# Reading an antibody interface on a four-helix bundle

A tryptophan, hydrogen-bonded to a glutamate of the starting antibody, is the landmark of this site on a four-helix bundle protein from Bacteroidota. Every structure and binding effect here comes from prediction rather than measurement.

Target: MSTVGDIRLLSWVVDKLHEHKRKNKEQTNEAIASIHAAWSATYNYLRNEDGKYIPNEKLSNLWNEAARCTRLINAGLASQLQDKSRFWIHPELPRQNRILKLTEIMDEVERLNKKFIKKN

Starting antibody Fv: VH: EVQLVESGGGLVQPGGSLRLSCAASGFEFHIADMSWVRQAPGKGLEWVSVIDAEGPIDYADSVKGRFTISRHNSKNTLYLQMNSLRAEDTAVYYCARDDRSDPVWGQGTTVTVSS VL: DIVMTQSPSFLSASVGDRVTITCRASQGIDSKYLAWYQQKPGKAPKLLIYAASSLASGVPSRFSGSGSGTEFTLTISSLQPEDFATYYCQQDNRGYPTTFGQGTKLEIK

HC and LC mark the antibody's heavy and light chains, each numbered sequentially. Each design makes replacements in the incumbent, the best sequence so far, and is compared with it.

## Design 1

What does HC P56D/LC K32R do to the starting antibody?

Result: Computed binding goes down. HC P56 in CDR-H2 rests against target R95, while LC K32 in CDR-L1 has no steady contact. Aspartate might seem a natural partner for arginine, but no reliable pose emerges, and neither replacement can be singled out.

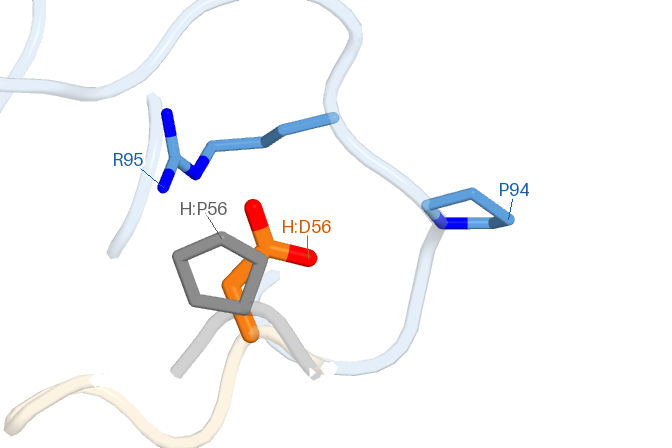
HC P56D is overlaid on the incumbent's pose near target P94 and R95, with the old side chain gray, the new one orange and target residues blue. Throughout, dashed lines are the polar contacts of just the one model drawn; a bond that most other predictions lack is treated as absent in the text.

## Design 2

How does HC P56L fare alone?

Result: It is computed to be unfavorable. Leucine trades the rigid ring beside target R95 for a flexible hydrocarbon, and the binding mode becomes uncertain. Extra hydrophobic bulk apparently does not suit this spot.

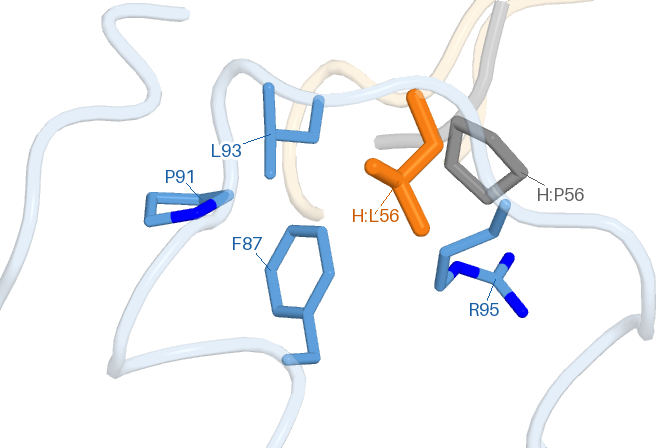
HC P56L is overlaid on the incumbent's pose beside target F87, P91, L93 and R95.

## Design 3

What follows from HC F27P/A53L?

Result: Computed binding falls. HC F27 in CDR-H1 has no lasting target contact, and HC A53 in CDR-H2 makes a backbone hydrogen bond to target Y53. Proline could distort the first loop or leucine crowd the second, but no dependable pose is available to decide.

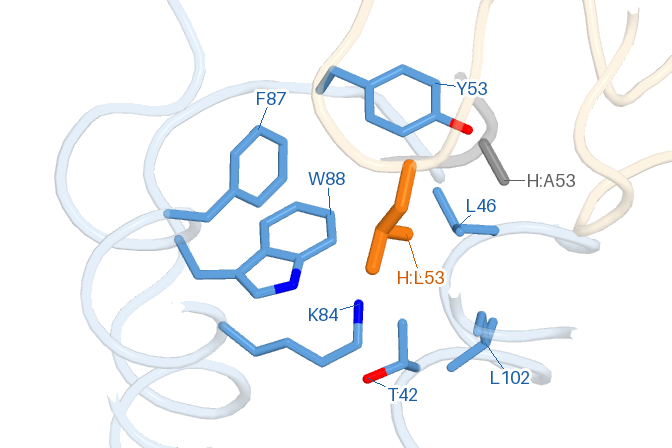
HC A53L is shown among target T42, L46, Y53, K84, F87, W88 and L102.

## Design 4

What is the effect of HC H30F/P56D?

Result: The pair is computed to be favorable and becomes the incumbent. HC F30 in CDR-H1 lies against target Y43, L46 and R47 as histidine did, offering them a less polar ring. HC D56 forms a salt bridge with target R95, packs against F87, R98 and I99, and hydrogen-bonds to the I99 backbone.

The pose shifts, and HC I31 leaves target L102 and T103. Neither replacement earns the credit alone, and Design 1 suggests that the aspartate's value depends on its company.

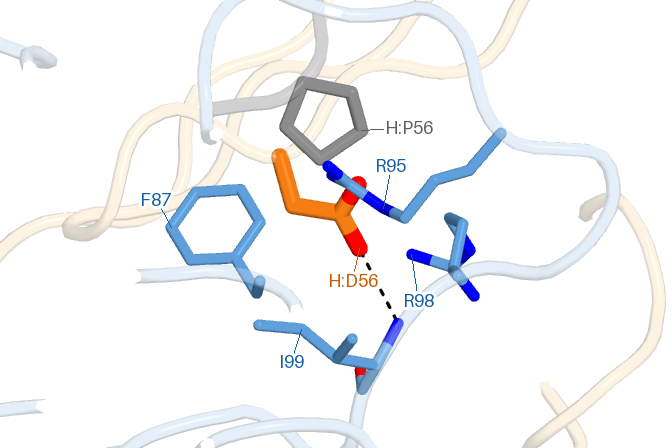
HC P56D is shown with target F87, R95, R98 and I99.

## Design 5

How does HC E54P/D56A compare?

Result: Computed binding drops sharply, leaving no trustworthy pose. HC E54 in CDR-H2 reaches among target T42, F87 and L102, pairing with K84 and hydrogen-bonding to W88. Neither its polar bonds nor those of HC D56 can be made by the new side chains, which probably explains the loss.

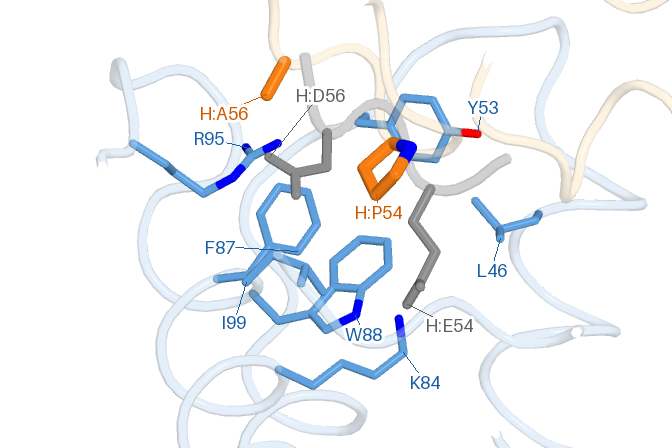
HC E54P/D56A is shown with target L46, Y53, K84, F87, W88, R95 and I99.

## Design 6

What happens with LC N93Q?

Result: Computed binding is about the same, and the incumbent stays. Neither amide at this CDR-L3 position touches the target consistently, so the extra length seems immaterial.

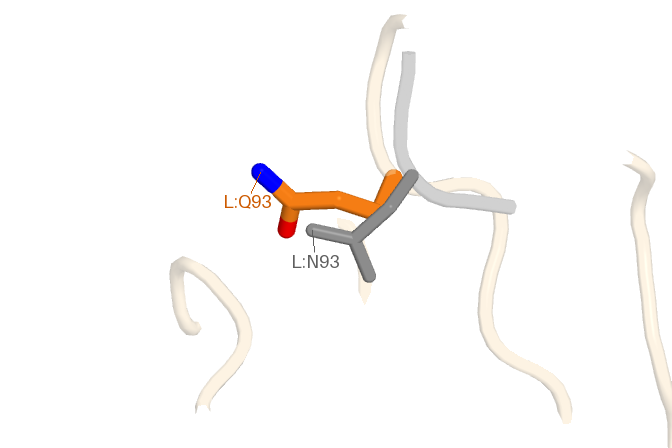
LC N93Q is shown with no target residue near enough to draw.

## Design 7

What does LC R94S do?

Result: It is computed to be neutral and is not kept. LC R94 in CDR-L3 lies along target L100 and E104 and forms a salt bridge with E108, whereas serine only grazes E104. That bridge evidently adds little overall.

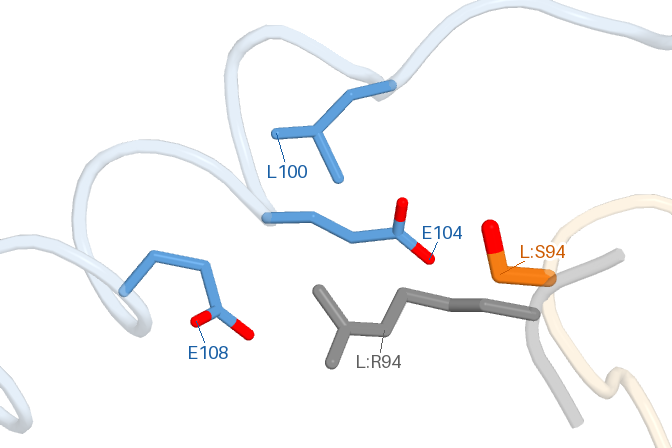
LC R94S is shown beside target L100, E104 and E108.

## Design 8

How does HC I31V/I57L fare?

Result: Computed binding goes down. Valine at HC 31 in CDR-H1 still meets target Y43, and neither residue at HC 57 in CDR-H2 holds a target contact. LC R94 loses its packing with target L100, but the contacts offer no clear explanation.

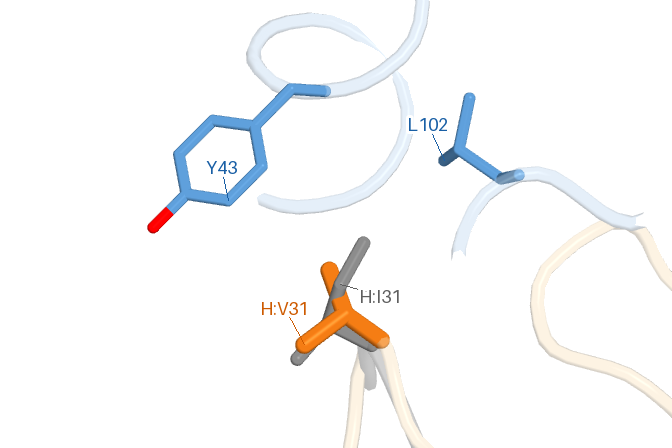
HC I31V is shown near target Y43 and L102.

## Design 9

What comes of HC D52F/G55K?

Result: The combination is computed to be unfavorable. Both CDR-H2 positions only brush the target in the incumbent. Now HC F52 packs against target R98 and K101, and HC K55 against Y53, while HC D58 loses target R98 and HC R71 loses Y53. The larger side chains may displace useful contacts as they make their own.

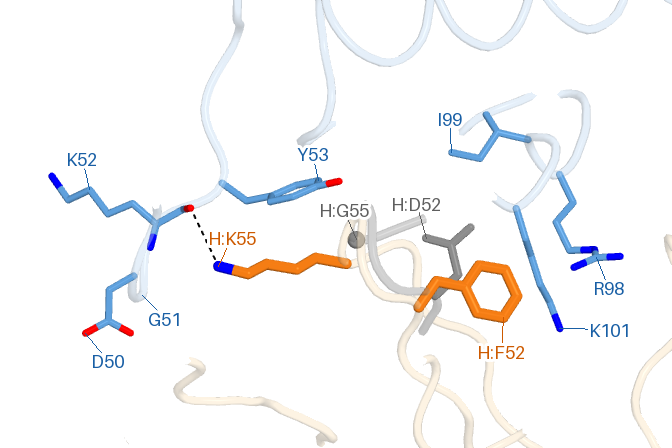
HC D52F/G55K is shown with target D50, G51, K52, Y53, R98, I99 and K101.

## Design 10

What is the effect of LC D30S/R94S?

Result: Computed binding is essentially unchanged, so the incumbent remains. LC 30 in CDR-L1 makes no steady contact either way. LC S94 gives up the bridge to target E108 and just skims Q80, again suggesting that the arginine is dispensable.

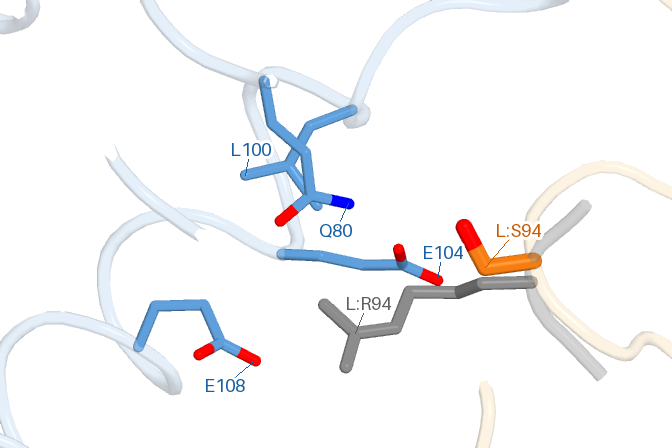
LC R94S is shown with target Q80, L100, E104 and E108.

## Design 11

How does HC F30D/D33E compare?

Result: It is computed to be strongly unfavorable, with no reliable pose. A charge replaces the ring against target Y43, L46 and R47, and the CDR-H1 acid that hydrogen-bonds to target T103 grows longer. Lost packing and misplaced reach are both plausible causes.

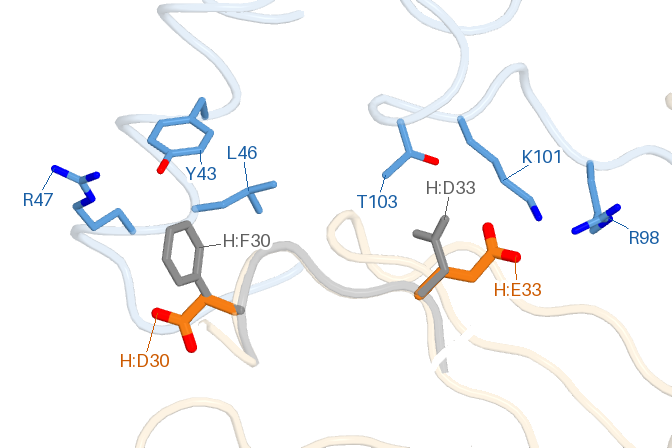
HC F30D/D33E is overlaid on the incumbent's pose with target Y43, L46, R47, R98, K101 and T103.

## Design 12

What happens with HC I31V/LC D92S?

Result: Computed binding falls steeply, and the pose is uncertain. HC I31 packs against target Y43, while LC D92 in CDR-L3 lightly touches K101. The drop exceeds that of Design 8, which shares the valine, hinting that an acid near this lysine matters without isolating its effect.

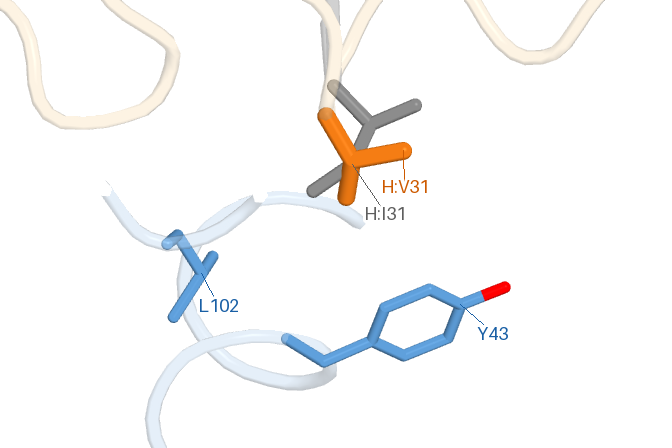
HC I31V is shown beside target Y43 and L102.

## Design 13

What does HC D33L do?

Result: Computed binding goes down heavily, and no credible pose remains. Leucine cannot make the aspartate's hydrogen bond to target T103, and it removes a charge near K101. Together with Design 11, this suggests a need for a short acid.

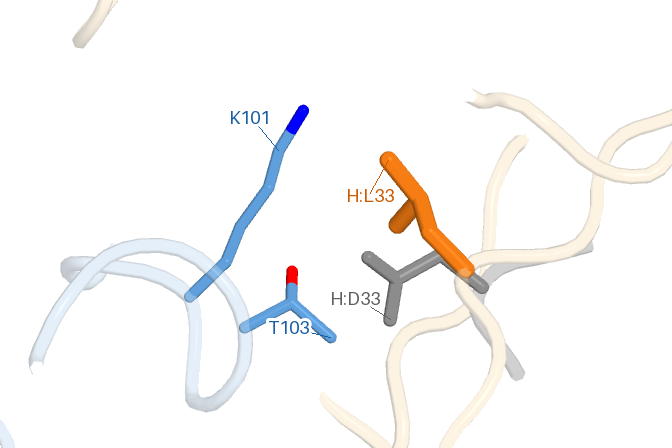
HC D33L is shown with target K101 and T103.

## Design 14

How does HC G55S fare?

Result: It is computed to be unfavorable. Serine packs against target Y53 and hydrogen-bonds to it, but HC R71 loses that tyrosine, as in Design 9. LC R94 also comes close to the like charge of target R111. Glycine may leave room, or allow a loop shape, that side chains here disturb.

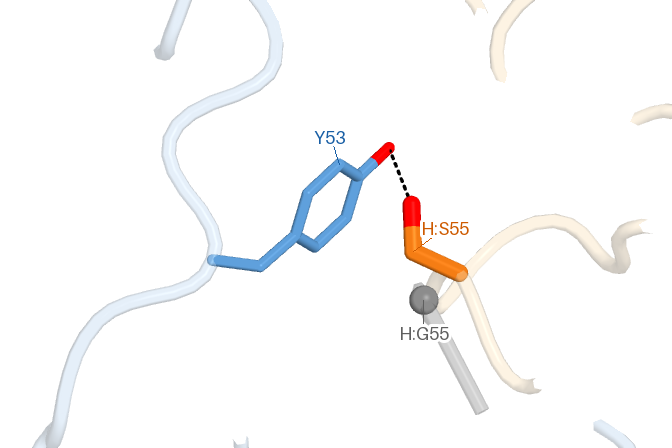
HC G55S is shown next to target Y53.

## Design 15

What follows from HC D52T?

Result: Computed binding goes up, making this the incumbent. Aspartate only grazes target Y53, I99 and K101, whereas threonine packs against K101. HC D98 in CDR-H3 gains a salt bridge to that lysine, although HC E54 loses its packing with target F87. A compact neutral residue may help the lysine settle against other acids.

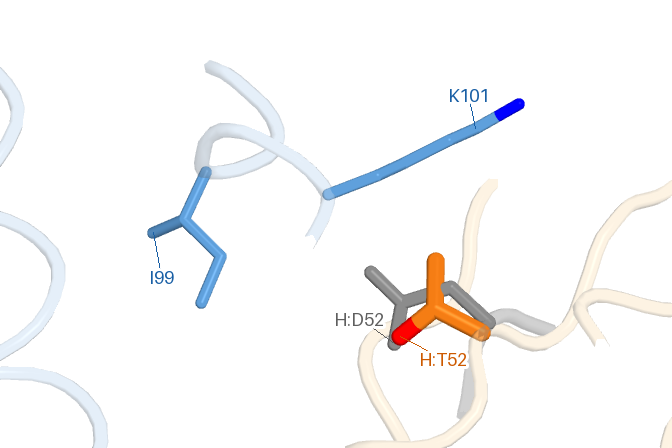
HC D52T is shown with target I99 and K101.

## Design 16

What is the effect of HC D56Y/LC D92N?

Result: The pair is computed to be unfavorable. HC Y56 packs against target N97, R98 and I99 but loses F87 and the hydrogen bond to the I99 backbone. LC N92 cannot keep the salt bridge that aspartate now makes with target K101. Either loss could be responsible.

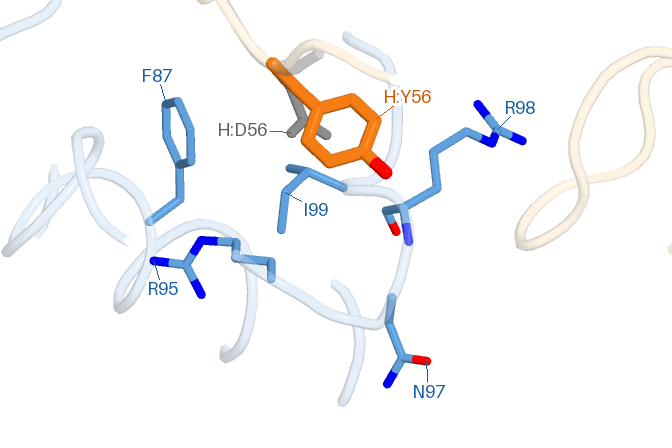
HC D56Y is shown with target F87, R95, N97, R98 and I99.

## The best design and what the target wants

Design 15, carrying HC H30F/D52T/P56D, is best overall. Its computed binding is far above that of the start, and its predicted interface is moderately confident.

Final sequence: VH: EVQLVESGGGLVQPGGSLRLSCAASGFEFFIADMSWVRQAPGKGLEWVSVITAEGDIDYADSVKGRFTISRHNSKNTLYLQMNSLRAEDTAVYYCARDDRSDPVWGQGTTVTVSS VL: DIVMTQSPSFLSASVGDRVTITCRASQGIDSKYLAWYQQKPGKAPKLLIYAASSLASGVPSRFSGSGSGTEFTLTISSLQPEDFATYYCQQDNRGYPTTFGQGTKLEIK

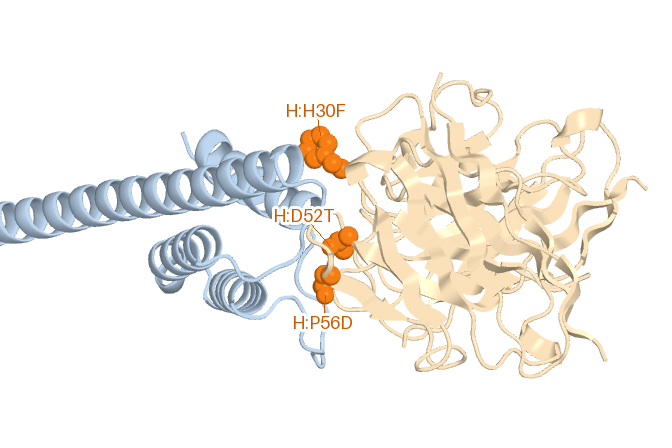
The final complex shows the target in pale blue, the antibody in pale orange and side chains differing from the start as orange spheres.

The predictions favor hydrophobic cover for target Y43, L46 and R47, supplied by HC F30 and I31. They favor acids in CDR-H2, with HC E54 at target K84 and W88, and HC D56 at the I99 backbone. These preferences rest on paired replacements.

Around target K101, they favor a short acid at HC 33 and compact, neutral HC T52, with HC D98 and LC D92 providing salt bridges. Beside target Y53, they favor keeping HC G55. LC 93 and 94 tolerate the replacements tried.

The predictions argue against leucine at HC 33, against bulky residues at HC 52, 53 or 56, and against stripping the acids that face the target's basic loop. A new contact alone is no reason to expect better binding.